The target is an Imm1 family immunity protein from Polymorphospora: MKFAVQWGRNAAVPVATVEELDTVLDHITDERRPQMVNLFNPDHGDPWDEQRILQIGLGNPDRSFAYLDPDQVWAVDPTLEPASEPIWFNYGGTPTEYSTARTRIHPATARQAARDFLTTDGQRPGHIDWQPMTGQV

The starting nanobody, numbered sequentially along its chain, is: QVQLVESGGGLVQAGGSLRLSCAASGITSRNVTIGWYRQAPGKERELVAGIIVSTGITYYADSVKGRFTISRDNAKNTVYLQMNSLKPEDTAVYYCAAWSIRSFKPEYWGQGTQVTVSS

Co-folded model of the target and the binder:
């Protein structure tokens, strides 16, 4: 089971265990800039072909997102109302606004989704509501 | 494999509009960005705009915000750049480019299309 974590313009960092994953995610959070973080199998062949990826937001203290491809679904905490305004995360070196509909989980939920994705060998994390939200910017 | 083909360039007077198209093929991942760079004579290529395929989120260089709009046809993997209120300083060769989440720098480029804005 092989996964890697990628954020900003950094090379992807391989992770094999929850401990290794959490160490990398702590480092990203400590950089004090909200980041979109990719988790994927680095041994998947051509990055231009469809591949399984989890994307999460880290670094905002109250709100985050989790997105699964190719499922095209976003994690939602049904008890957490949409924020009053969009929240930004750095996407590959670029500050990027995420809509209030897409930022409806707490950071702890996003981190747990990453752990579940790794431990299930890339399956959709359980015990999270996932909703399709295509086309929203 | 991956191919990007631009169209829509030309000569236009200042204040006018043009629409560039980029037909992309060989890309089935949604975890890519397709966008536009431009290169004016004697200058380096610079990012103009990008669209993240998976989320539809767009970016713009400060110099074009409010004047240029990037969009994507969901069905055809075609990306458009609508350029309004064109200025002579927008004169450049415009390149479609694509980059993946693994490097976030362009790996594929189109041939380029000339945009010339006369005063």
């Amino acid at each position: 089971m092989k996964f890697a974590v990628q954020w900003g313009r950094n090379a992807a960092v391989p992770v094999a265990t929850v401990e290794e994953l959490d160490t990398v995610l702590d480092h990203i959070t400590d950089e004090r800039r909200p980041q979109m973080v990719n988790l994927f199998n680095p041994d998947h062949g051509d990055p231009w072909d469809e591949q399984r990826i989890l994307q999460i937001g880290l670094g905002n203290p109250d709100r985050s997102f989790a997105y699964l491809d190719p499922d095209q679904v976003w994690a939602v905490d049904p008890t957490l109302e949409p924020a009053s305004e969009p929240i930004w995360f750095n996407y590959g070196g670029t500050p990027t606004e995420y809509s209030t509909a897409r930022t409806r989980i707490h950071p702890a939920t996003a981190r747990q989704a990453a752990r579940d994705f790794l431990t299930t060998d890339g399956q959709r994390p359980g015990h999270i509501d996932w909703q399709p939200m295509t086309g929203q910017v | 494999q991956v191919q990007l083909v631009e169209s829509g360039g030309g000569l236009v007077q200042a204040g006018g509009s043009l629409r560039l198209s980029c037909a992309a093929s060989g890309i089935t991942s949604r975890n890519v960005t397709i966008g536009w760079y431009r290169q004016a004579p004697g200058k380096e290529r610079e990012l103009v705009a990008g669209i993240i395929v998976s989320t539809g989120i767009t970016y713009y260089a400060d110099s074009v915000k409010g004047r240029f709009t990037i969009s994507r046809d969901n069905a055809k993997n075609t990306v458009y750049l609508q350029m309004n209120s064109l200025k002579p300083e927008d004169t450049a060769v415009y390149y479609c480019a694509a980059w993946s989440i693994r490097s976030f720098k362009p790996e594929y480029w189109g041939q380029g299309t000339q945009v010339t804005v006369s005063s």

Nothing here is measured in a lab: the structures and the effect of each change are computed predictions.

The first mutant is N31Y+I101Q, and relative to the starting baseline, it is predicted to be a poorer binder. In CDR1, the binder's N31 hydrogen-bonds to target D69. Tyrosine spreads over target D49, E50 and Q51 and bonds to the Q51 backbone, but gives up the bond to D69. In CDR3, glutamine trades I101's packing against target N38, F40 and I53 for hydrogen bonds to N38, Q55 and Y91. The new bonds may not repay the lost hydrophobic contact, though either substitution could be responsible.

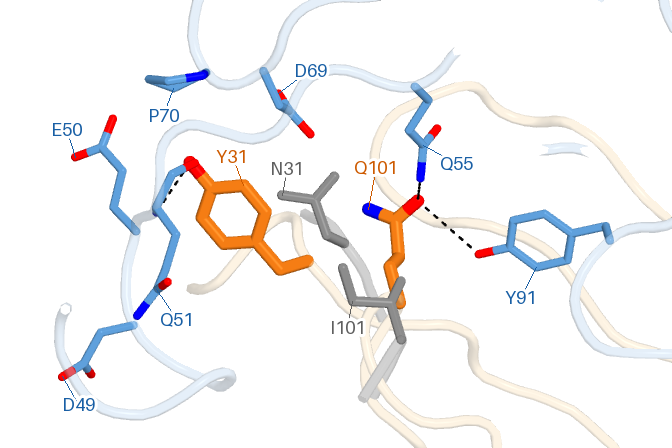
N31Y+I101Q, with old side chains in gray, new ones in orange, and target residues including Q51, Q55, D69 and Y91 in blue. Only one of the repeated predictions is pictured each time, with dashes for its possible hydrogen bonds; some don't hold up in repeat predictions, and the text doesn't count them.

For R102L, in the binder's CDR3, predicted affinity improves over the baseline. Arginine lies against target F40 and P47 and bonds to the backbone of H44. Leucine drops that bond and settles against target N38, F40 and I53. This largely nonpolar patch probably suits a compact hydrophobic side chain better than a long, charged one. R102L joins the baseline.

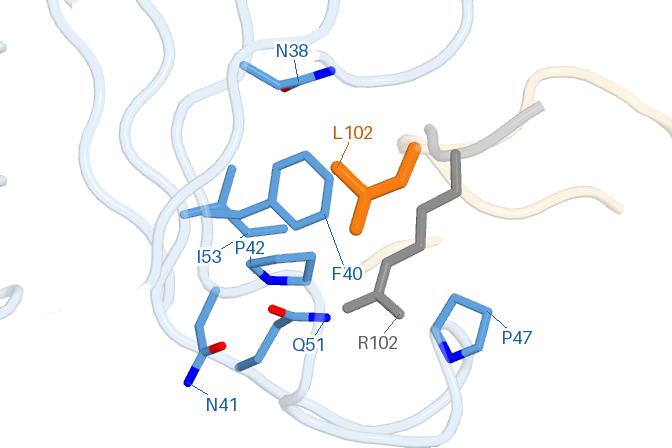
R102L beside target N38, F40, P47 and I53.

R30E+I52Y is expected to be highly detrimental to binding. The binder's R30, in CDR1, forms salt bridges with target E50 and D69, while I52, in CDR2, rests on target Y91. The mutant cannot be placed reliably on the target, so its contacts are unknown. Repulsion between the new glutamate and those acidic residues is a plausible cause, but the bulkier tyrosine may contribute too.

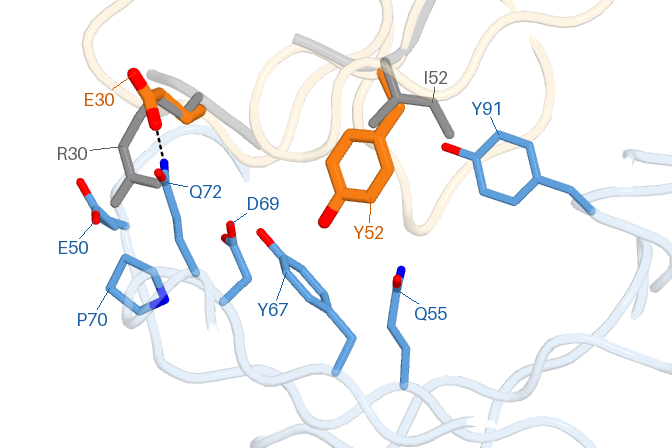
R30E+I52Y with target residues including E50, D69, Q72 and Y91.

As I read the prediction, N31I+S100E is a large loss for binding. In the baseline, the binder's N31 sits against target I53, and S100, in CDR3, only grazes target P47 and W48. Again, no trustworthy binding arrangement emerges. The pair removes a polar group and adds a negative charge near an acidic stretch of the target, and either change might be costly.

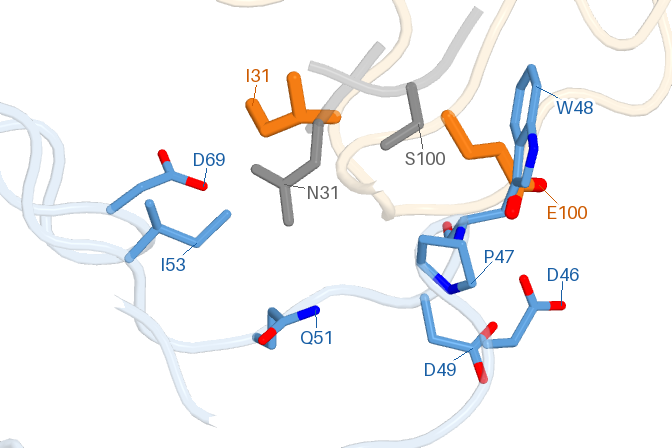
N31I+S100E laid onto the earlier design's pose, near target D46, P47, W48, D49, I53 and D69.

Y108L makes the nanobody a weaker predicted binder than the baseline. At the end of CDR3, both tyrosine and leucine touch target W48. Elsewhere, the binder's V2, I27 and T28 gain contacts with W48, while CDR2 loses contacts with target Q72, W74 and Y91. An aromatic ring may be the better partner for tryptophan, or the cost may lie in those more distant changes.

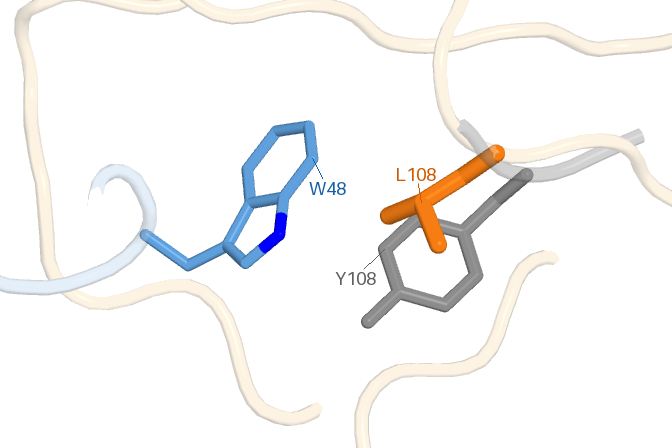
Y108L next to target W48.

With S103T+F104Q, both in CDR3, computed affinity rises above the baseline. The binder's F104 packs against target Y91 and G92. Glutamine keeps those contacts, reaches target Q6 and G8, and hydrogen-bonds to Q6 and the G92 backbone. Threonine at binder position 103 meets target P47, where serine had no stable partner, and the binder's T33 gains a bond to target Y91. An amide seems well matched to the polar groups around position 104, although this mutant cannot separate the two substitutions. Both are carried forward.

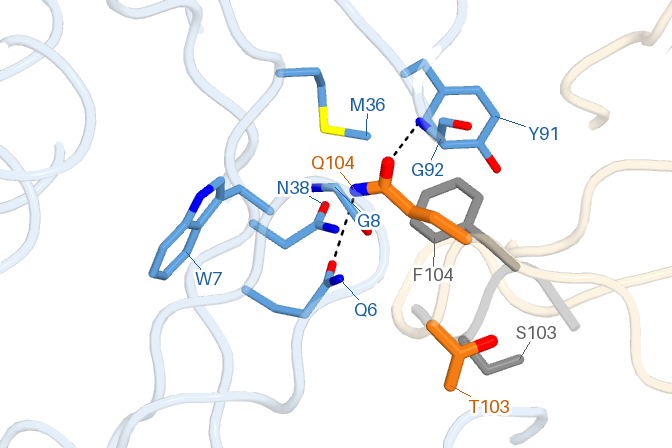
S103T+F104Q with target residues including Q6, G8, Y91 and G92.

S29R+N31S, in CDR1, is likely detrimental to binding, according to the prediction. Locally it looks attractive: arginine turns a hydrogen bond with target E50 into a salt bridge, and serine exchanges packing on target I53 for a bond to D69. However, the binder's R30, which lies between them, loses its salt bridge to target D69, its contact with Q72 and its backbone bond to E50. The new interactions may come at their neighbor's expense.

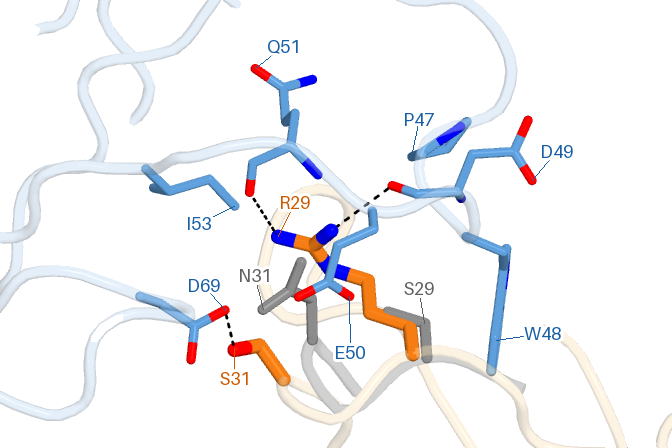
S29R+N31S near target W48, D49, E50, I53 and D69.

The way I see it, N31Q+I101V is a predicted gain for binding. The binder's N31 touches only target I53. Glutamine, one carbon longer, also lies against target E50 and D69 and hydrogen-bonds to D69 and the Q51 backbone, while the binder's R30 keeps its salt bridge. Valine at binder position 101 retains the backbone bond to target N38 but sheds isoleucine's packing on I53 and Y91. The amide's longer reach is a tempting explanation, though neither substitution is tested alone. Both enter the baseline.

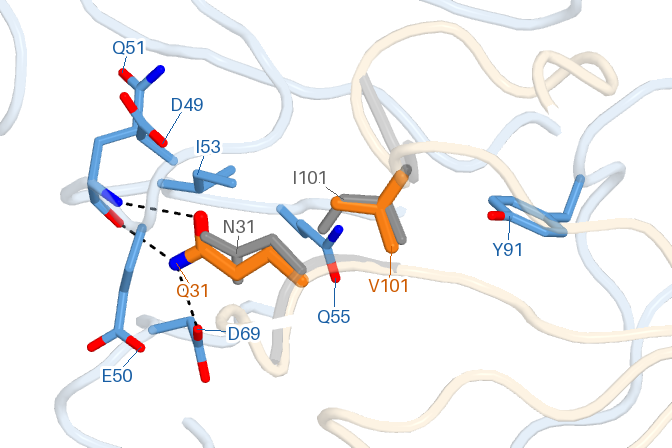
N31Q+I101V among target E50, Q51, I53, D69 and Y91.

Relative to this baseline, R30S+L102R makes a poorer binder in the prediction. Serine only brushes target E50 and D69, so the salt bridge from binder position 30 is gone. Arginine at binder position 102 still lies against target F40, P47 and I53 and bonds to the P47 backbone, but loses leucine's contact with N38. Both changes could hurt, and the second undoes an earlier gain.

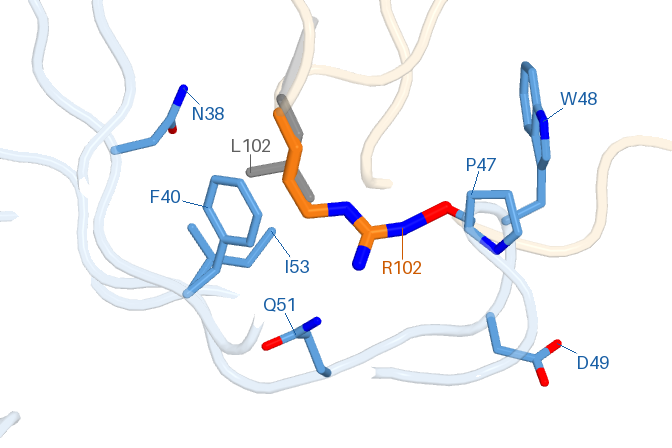
L102R beside target N38, F40, P47 and I53.

For R30V, modelled affinity declines sharply from the baseline. Arginine pairs with target D69 and rests against Q72, whereas valine ends up on target F40, Q51 and I53, with the nanobody docked differently. Because this substitution stands alone, it is the clearest evidence that the binder's R30 matters, probably as a charged anchor that helps set the orientation.

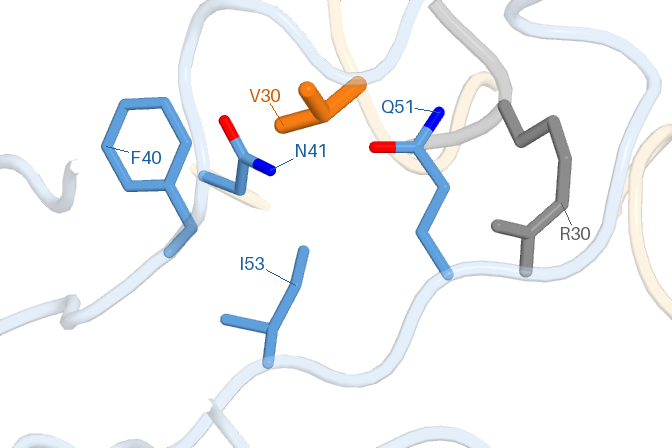
R30V, with the old binder laid onto the new pose, near target F40, N41, Q51 and I53.

Y59F+K105V is expected to be neutral for binding. In CDR2, phenylalanine covers target Y91, T94 and T96 just as tyrosine does, suggesting that the ring matters more than the hydroxyl. In CDR3, valine loses lysine's contact with target R9 at no apparent cost, unless the two substitutions offset each other. Neither is kept.

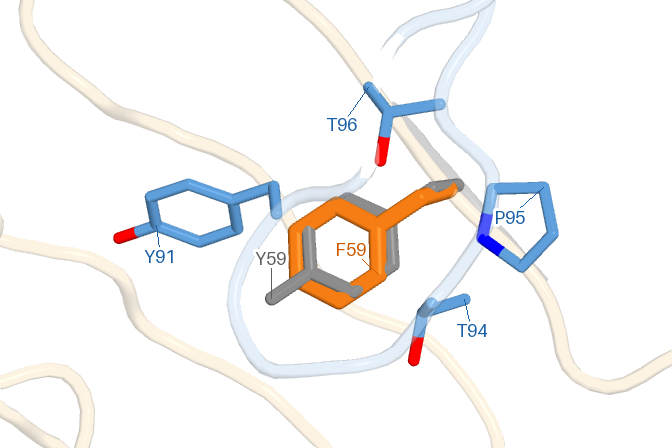
Y59F alongside target Y91, T94, P95 and T96.

My reading of E107F is a predicted loss for binding. The binder's E107, in CDR3, both lies against target W48 and hydrogen-bonds to it, and phenylalanine preserves only the packing. Bonds from the binder's T33 to target Y91 and from its Y37 to target R9 also disappear, although other contacts form. Tryptophan's ring carries an NH donor, so an acceptor here may be worth more than another aromatic surface.

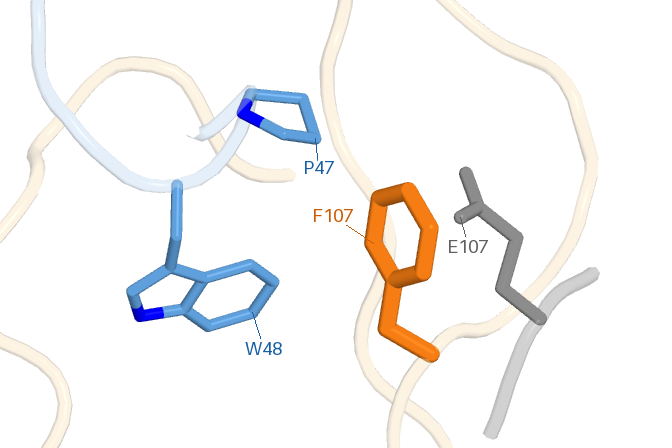
E107F next to target P47 and W48.

S54L makes the nanobody a far poorer predicted binder than the baseline. This CDR2 serine bonds through its backbone to target Y67. Leucine instead meets target Y91 and V137, and the nanobody shifts. CDR1 gains backbone bonds to target W48, but the binder's Q31 loses its packing on target E50 and D69 and its bond to Q51. The likely lesson is that a close backbone approach leaves little room for a larger side chain.

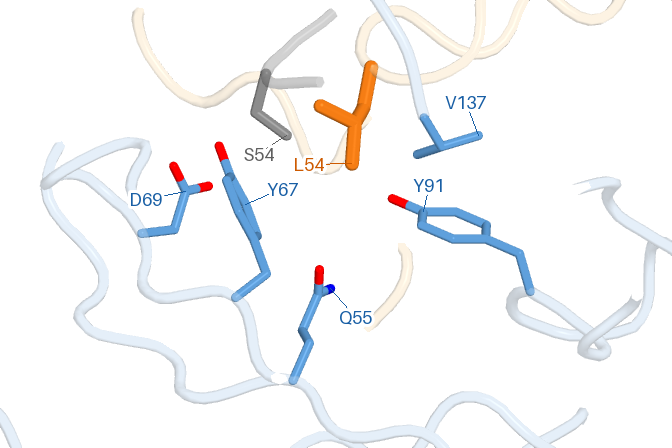
S54L with target Q55, Y67, D69, Y91 and V137.

With Q104M, predicted affinity falls below the baseline. Methionine is similar to glutamine in size and still touches target Y91 and G92, but the hydrogen bonds to Q6 and the G92 backbone vanish, along with the packing on Q6 and G8. It is left with the same partners phenylalanine had, which supports the idea that this site rewards the amide.

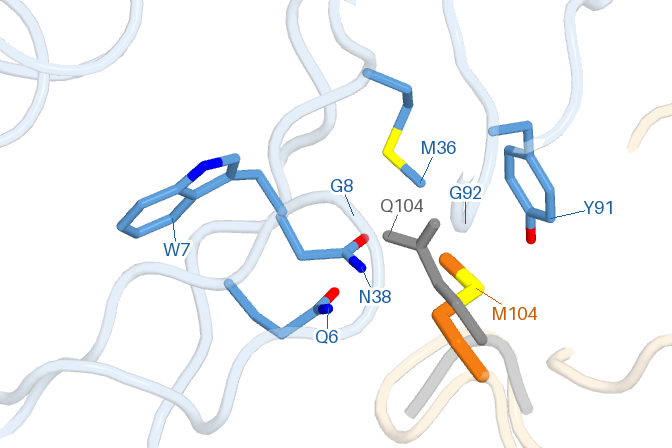
Q104M near target Q6, G8, Y91 and G92.

I27V, in CDR1, is predicted to be neutral for binding. Isoleucine and valine both rest against target W48, so the extra carbon seems to add little. The baseline keeps isoleucine.

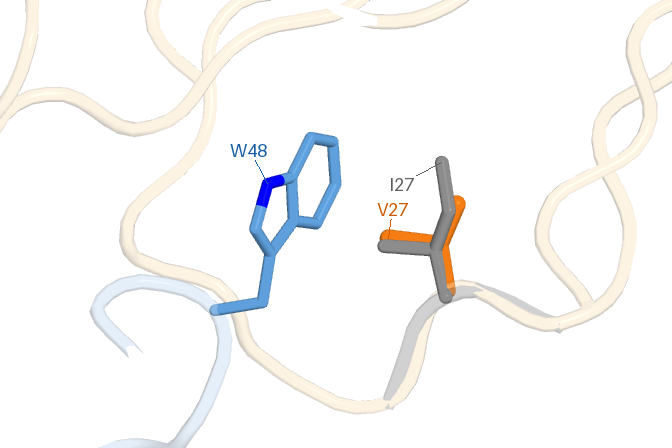
I27V beside target W48.

As I see it, L102R+Q104M is a heavy loss for computed binding. Arginine at binder position 102 gives up contact with target N38 and bonds to the backbones of D46, P47 and D49, while methionine again lacks glutamine's bonds to target Q6 and G92. The binder's V2 and I27 also come away from target W48. Each incoming residue has fared worse in a single-substitution comparison, so their costs probably accumulate despite the new bonds.

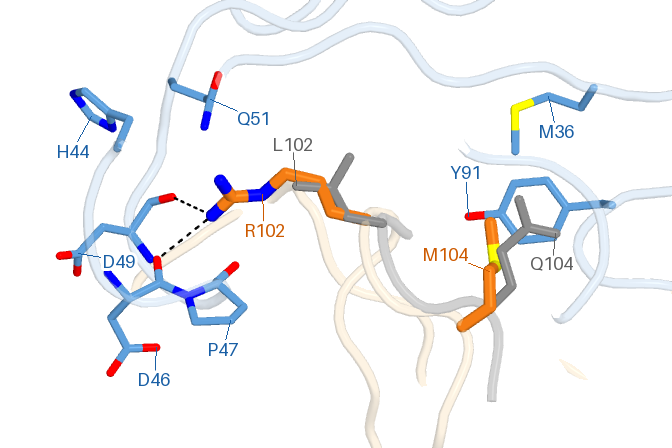
L102R+Q104M with target residues including D46, P47, D49, Q51 and Y91.

The best design carries N31Q+I101V+R102L+S103T+F104Q. It is predicted to bind far better than the starting nanobody, and its interface is modelled with confidence.

Its sequence is: QVQLVESGGGLVQAGGSLRLSCAASGITSRQVTIGWYRQAPGKERELVAGIIVSTGITYYADSVKGRFTISRDNAKNTVYLQMNSLKPEDTAVYYCAAWSVLTQKPEYWGQGTQVTVSS

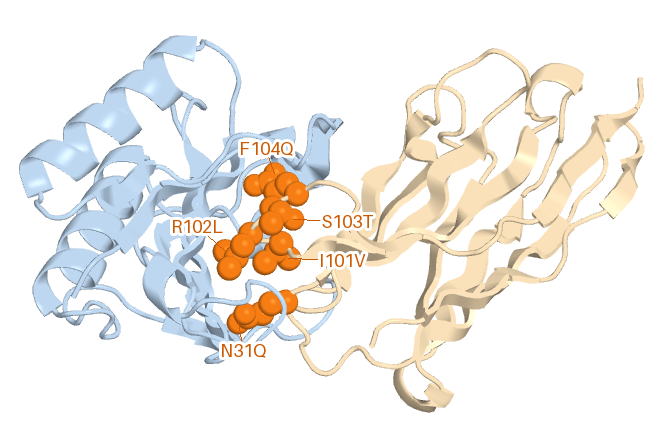
The whole final complex, with the target in pale blue, the binder in pale orange and the side chains that differ from the start as orange spheres.

The predictions favor a binder that matches the chemistry of each patch on this target. The acidic area around target D69 prefers arginine at binder position 30 and appears to welcome glutamine at 31, a gain seen only together with valine at 101. The nonpolar surface of target F40, P47 and I53 favors leucine at binder position 102, while target Q6 and G92 favor a hydrogen-bonding glutamine at 104. Target W48 is best served by an acceptor such as glutamate at binder position 107 and an aromatic ring at 108. Near target Y67, binder position 54 does better staying small.

Modest changes that preserve packing at binder positions 27 and 59 look tolerable. The predictions argue against removing the positive charge at 30, adding bulk at 54, putting arginine at 102, or replacing the polar groups at 104 and 107 with hydrophobic ones. They also give little reward for new contacts that come with the loss of these key interactions.